Engineer: The target is a bacterial TfoX N-terminal domain-containing protein.

Target sequence: MSSDPGFLEYVLDQLAMGPELEHKRLFGEYGLWLDGRIVALVCDDQLLVKPTDAGRELLGGAPPEVPPYPEARGWLLVEDLDDGEALRRLLRGTAAALPVAKGRKTRR

Starting minibinder sequence: HNRLSPRALRRVLRRMRRIAERLIRRHPEAAEVSPEEAVAILLEMAEGDPEAAEAMLRRAVRRYEQ

Analyst: All structures and outcomes discussed here are computed predictions, unverified by measurement.

Engineer: Claim: the binder's E32N variant binds better than the starting design. Agree or disagree?

Analyst: Disagree; predicted binding is about equal, so the start remains the running best. In this binder loop, asparagine loses glutamate's salt bridge to target R25 but keeps the hydrogen bonds to its backbone and the contact with target K24 and R25. Binder R59 also loses touch with target Y69. Neither loss appears costly.

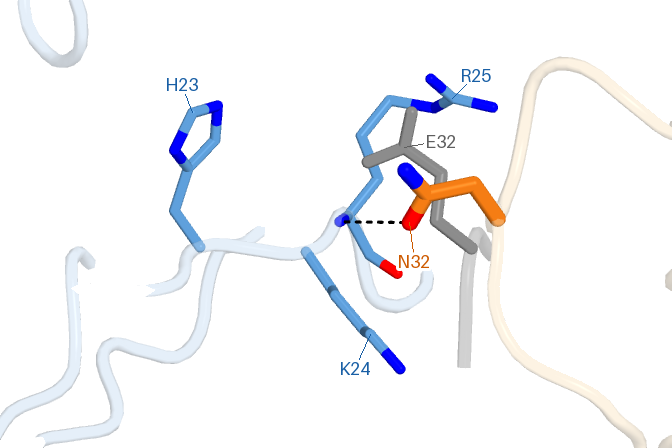
E32N beside target H23, K24 and R25, with the old side chain gray, the new one orange and target residues blue. Dashes in these pictures mark polar contacts in a single prediction; a bond that most other predictions lack is treated as absent in the text.

Engineer: How does E32G look for binding?

Analyst: Unremarkable, with predicted binding about unchanged. Glycine has no side chain and keeps only the backbone-to-backbone hydrogen bond with target R25, while binder R59 again leaves target Y69. This suggests that the glutamate side chain is dispensable.

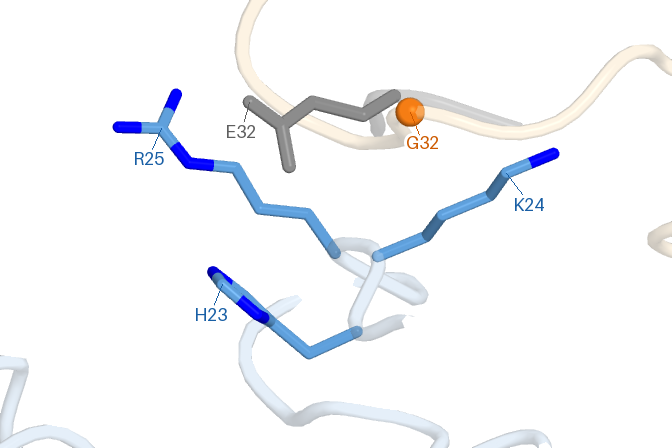
E32G with target H23, K24 and R25.

Engineer: Which direction does affinity move with L57K?

Analyst: Sharply downward, in the prediction. Leucine in the binder's third helix rests against target F27, whereas the lysine variant cannot be placed reliably on the target. A charge is probably unwelcome in this nonpolar setting.

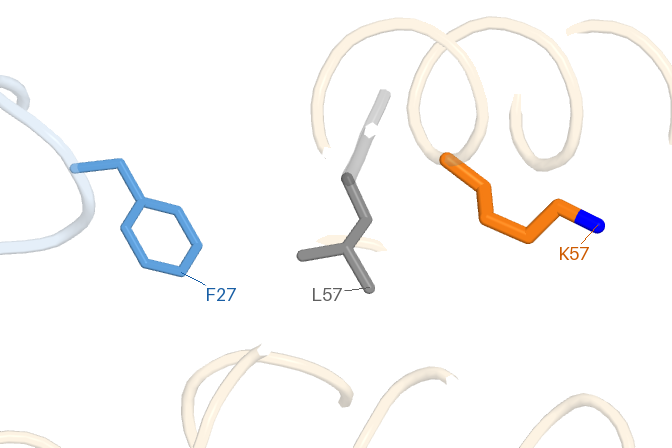
L57K laid onto the earlier design's pose, with target F27.

Engineer: Is the effect of E44I on affinity positive, negative, or null?

Analyst: Positive, as modelled, and this variant becomes the running best. Glutamate in the second helix lies against target K50 and forms a salt bridge with it. Isoleucine only grazes target I38, K50 and W75. A nonpolar side chain may suit those partly greasy surroundings, but such light contacts do not fully explain the gain.

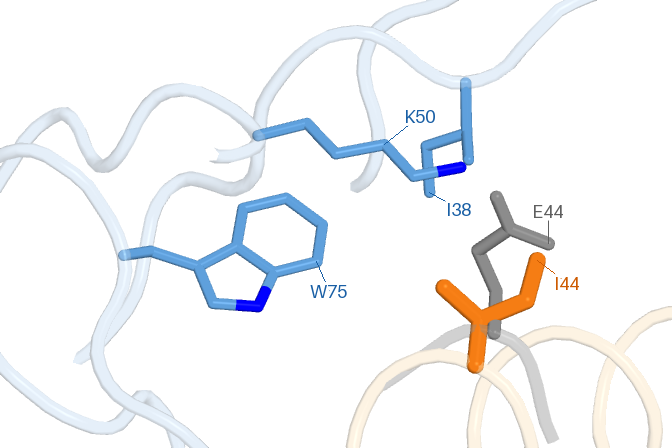
E44I among target I38, K50 and W75.

Engineer: In short, what is the expected effect of M56R on binding?

Analyst: Essentially none is expected, so methionine stays. It contacts target Y69 and E71 from the third helix; arginine keeps Y69 and hydrogen-bonds to the backbone of target F27. Binder A30 gains contact with F27, and binder L42 a backbone hydrogen bond to Y69. However, binder A55 loses target E71, and binder R59 loses target Y69 and P70. The gains and losses may cancel.

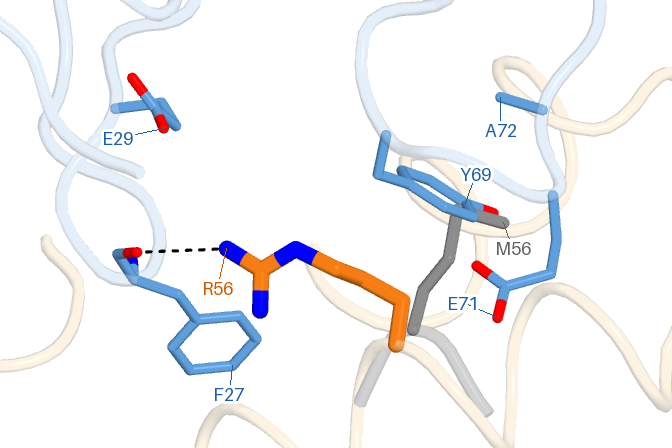
M56R with target F27, E29, Y69, E71 and A72.

Engineer: Claim: the R59A variant is a better binder than the running best. Agree or disagree?

Analyst: Disagree; it is predicted to bind far worse. Arginine reaches from the third helix to lie along target Y69 and P70 and form a salt bridge with target E71. Alanine, short and uncharged, makes no lasting contact, which probably contributes to the drop.

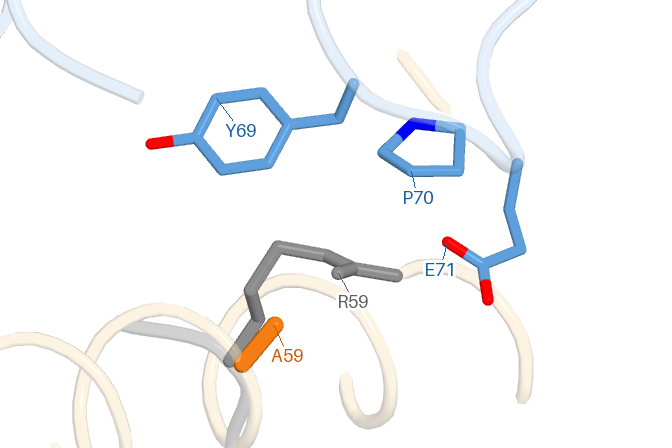
R59A with target Y69, P70 and E71.

Engineer: How does I44D look for binding?

Analyst: Much the same in the model, so isoleucine is retained. Aspartate trades the light contacts with target I38, K50 and W75 for a salt bridge to K50. Since it matches isoleucine, charge alone is unlikely to be the original glutamate's drawback. A shorter, less flexible side chain may be what helps.

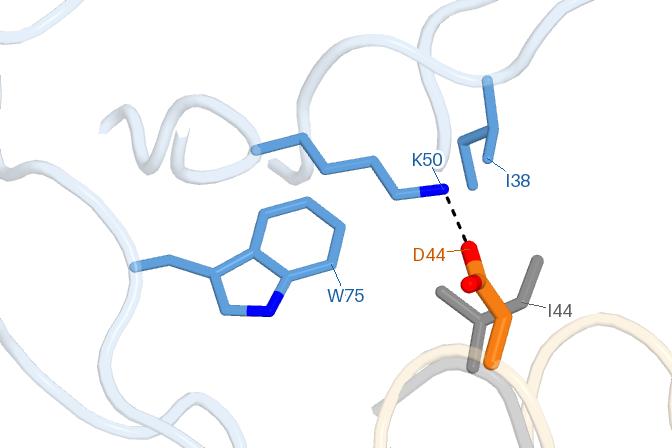
I44D among target I38, K50 and W75.

Engineer: Which way does affinity move with R59K?

Analyst: Downward, by prediction. Lysine preserves the salt bridge to target E71 and lies against that residue, but gives up target Y69 and P70. Positive charge alone seems insufficient, and arginine's longer reach and flat end may fit this target loop better.

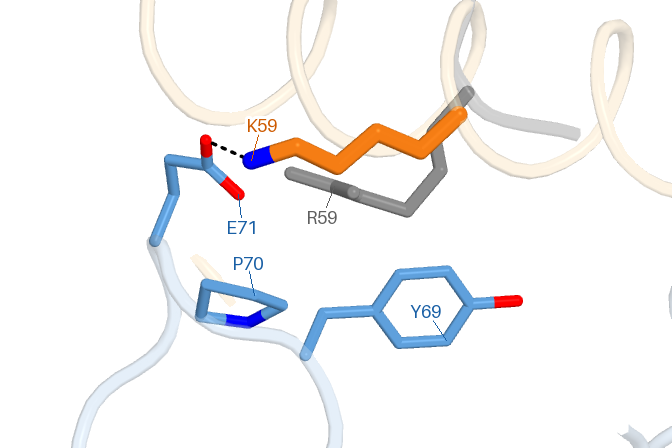
R59K beside target Y69, P70 and E71.

Engineer: Is the effect of A52F positive, negative, or null?

Analyst: Strongly negative for computed affinity. Alanine in the third helix just brushes target E71. Phenylalanine presses against target E71 and A72, but binder A55 and M56 both lose their contact with E71. The large ring probably crowds out its neighbours.

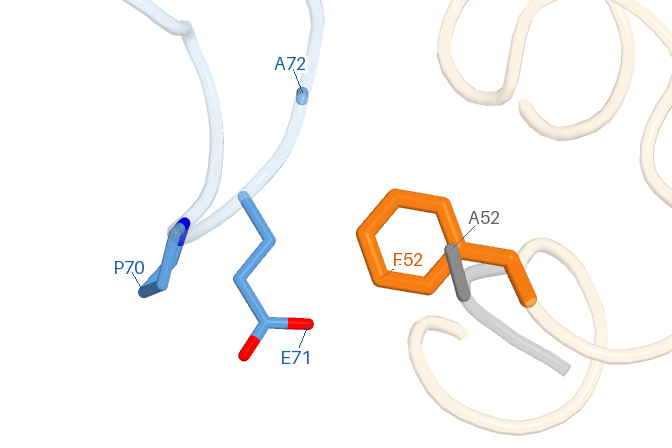
A52F with target P70, E71 and A72.

Engineer: Briefly, what should I expect from I41V?

Analyst: It is expected to enhance binding, and it joins E44I in the running best. From the second helix, valine meets the same nonpolar strand residues as isoleucine: target L26, W33 and I38. The contacts therefore do not explain the gain, though a slightly smaller side chain may settle more easily there.

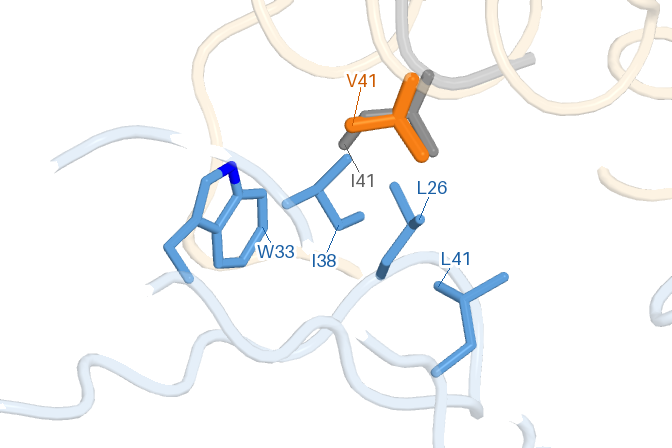
I41V with target L26, W33, I38 and L41.

Engineer: Claim: the binder's E29D replacement improves on the running best. Agree or disagree?

Analyst: Disagree; modelled binding is about equal, and glutamate stays. Either residue in this binder loop makes a backbone hydrogen bond to target R25, so shortening the side chain while keeping its charge seems to matter little.

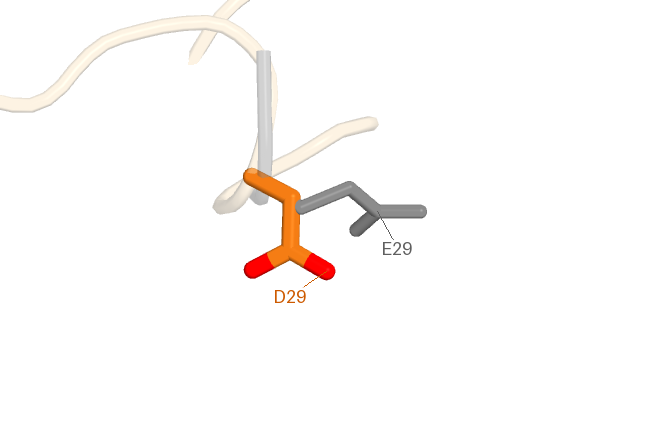
E29D on the binder, with no target residue near enough to be drawn.

Engineer: How does R59S look for binding?

Analyst: Poor; predicted binding deteriorates. Serine holds no stable contact with the target, losing both the fit against Y69 and P70 and the salt bridge to E71. A small polar group apparently cannot stand in for arginine. The contacts do not show why alanine fares worse still.

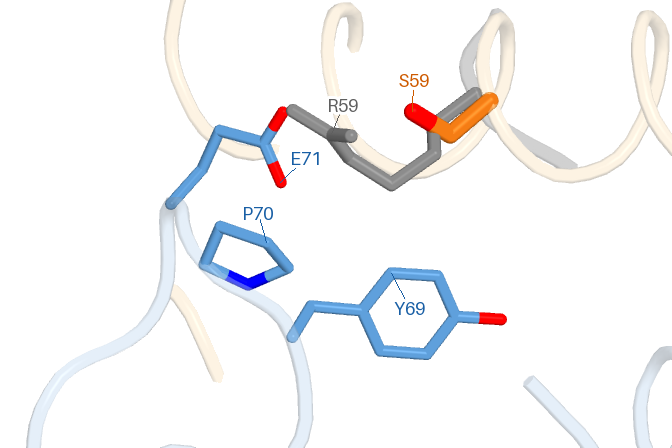
R59S near target Y69, P70 and E71.

Engineer: Which direction does affinity take with E32V?

Analyst: Steeply downward, as computed. Valine keeps the backbone-to-backbone hydrogen bond with target R25, but loses the side-chain hydrogen bond and the contact with target K24 and R25. Glycine loses those without penalty in the earlier design, so they are an unlikely cause. Valine branches close to the backbone and may strain this loop in a way that glutamate, asparagine and glycine do not.

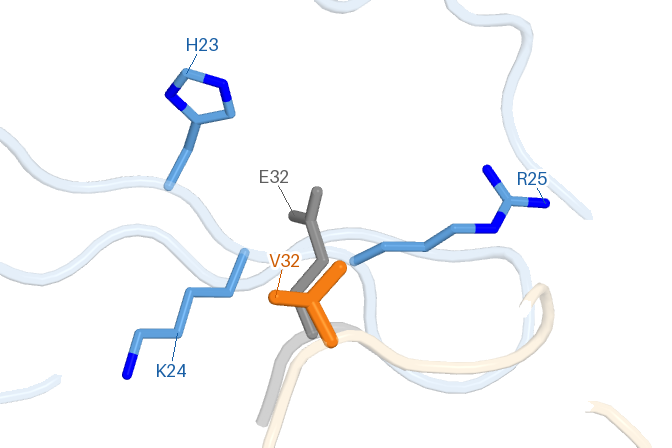
E32V with target H23, K24 and R25.

Engineer: Is the effect of E37L on affinity positive, negative, or null?

Analyst: Negative, by a large predicted margin. Glutamate in the second helix forms a salt bridge with target K24, while leucine finds no consistent partner. The binder also shifts on the target, and its I44 loses contact with target I38. The charge pair may help hold the helix in position.

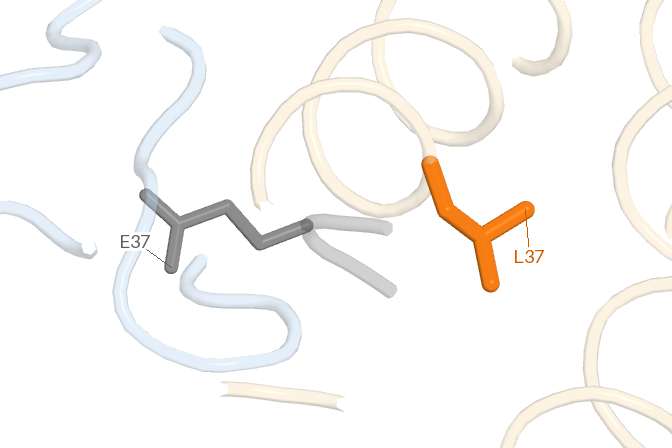
E37L with the old binder laid onto the new pose and no target residue near enough to be drawn.

Engineer: For my report, what is the expected effect of M45R?

Analyst: It is expected to diminish binding greatly. Methionine in the second helix nestles among target L41, P68, Y69 and W75, and its backbone hydrogen-bonds to that of target R73. With arginine, no dependable bound arrangement emerges. This largely nonpolar pocket probably cannot accommodate a longer, charged side chain.

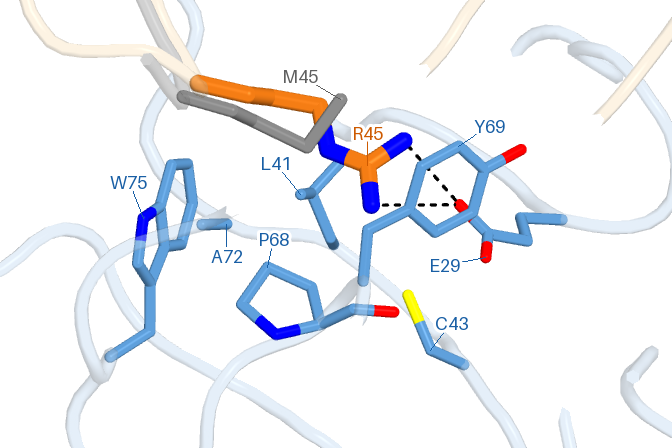
M45R with target residues including L41, P68, Y69 and W75.

Engineer: Claim: the L57Y variant binds better than the running best. Agree or disagree?

Analyst: Disagree; its predicted binding is much worse. Tyrosine touches target F27 as leucine does, although binder I44 loses target I38. That hardly explains so large a drop. Taken with the lysine result, it suggests that extra length or polarity here disturbs how the binder's helices fit together.

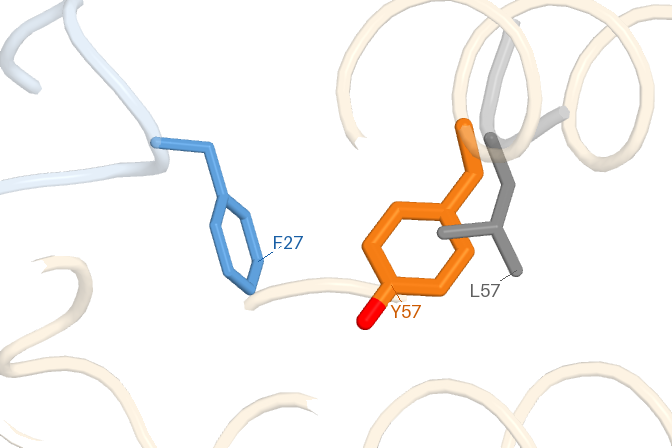
L57Y beside target F27.

Engineer: How does A60I look for binding?

Analyst: Promising: predicted binding improves, and the replacement enters the running best. Alanine in the third helix touches only target F27, whereas isoleucine spans target F27 and Y69. Bridging these aromatic rings with a larger nonpolar group seems to outweigh the contacts lost elsewhere: binder V41 with target L26, binder M45 with target W75, and binder L57 with target F27.

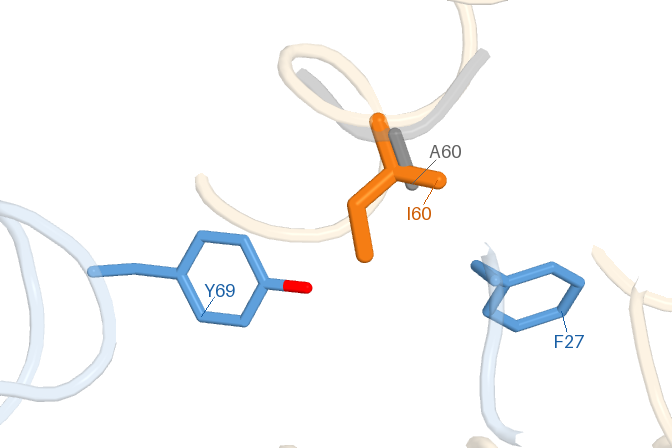
A60I with target F27 and Y69.

Engineer: Is the effect of M45Q positive, negative, or null?

Analyst: Negative for modelled affinity, so methionine stays. Glutamine retains target L41, P68 and Y69 and the backbone hydrogen bond to target R73, and even adds target W75. Burying its polar amide probably costs more than that contact returns, consistent with arginine's result in the same pocket.

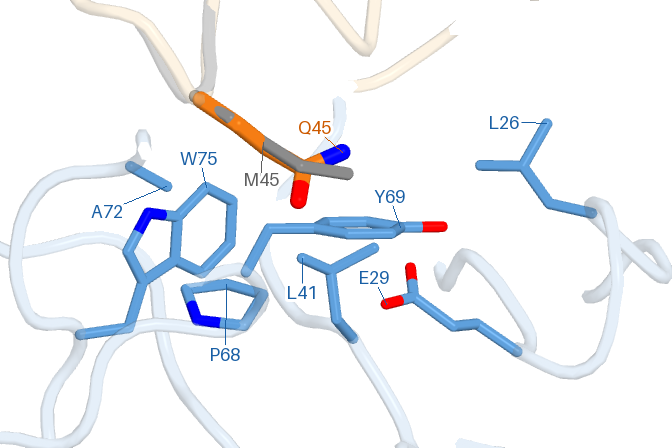
M45Q with target residues including L41, P68, Y69 and W75.

Engineer: Which design is best overall?

Analyst: The one carrying I41V, E44I and A60I. It is predicted to bind far better than the start, and its interface is modelled with confidence.

Final sequence: HNRLSPRALRRVLRRMRRIAERLIRRHPEAAEVSPEEAVAVLLIMAEGDPEAAEAMLRRIVRRYEQ

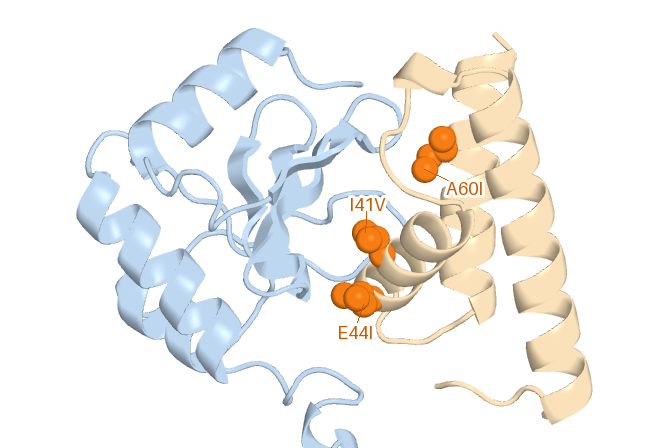
The whole final complex, with the target pale blue, the binder pale orange and the side chains changed by I41V, E44I and A60I as orange spheres.

Engineer: What does this target want from a binder?

Analyst: The predictions favor a nonpolar centre supported by particular charge pairs. Target F27 is surrounded by binder L23, I24, A31, A38, I60 and Y64, and isoleucine at 60 also reaches target Y69. Methionine is favored at binder position 45 for the pocket formed by target L41, P68 and Y69, and valine at 41 beside target I38. At binder position 44, isoleucine improves on glutamate, and aspartate does about as well as isoleucine.

Among the charges, they favor keeping binder E37 against target K24 and arginine specifically at 59 against target P70 and E71. Binder loop positions 29 and 32 seem to work mainly through backbone hydrogen bonds and tolerate some change.

On the binder, the predictions argue against valine at 32, leucine at 37, polar or charged residues at 45, a bulky ring at 52, lysine or tyrosine at 57, and shorter substitutes for arginine at 59.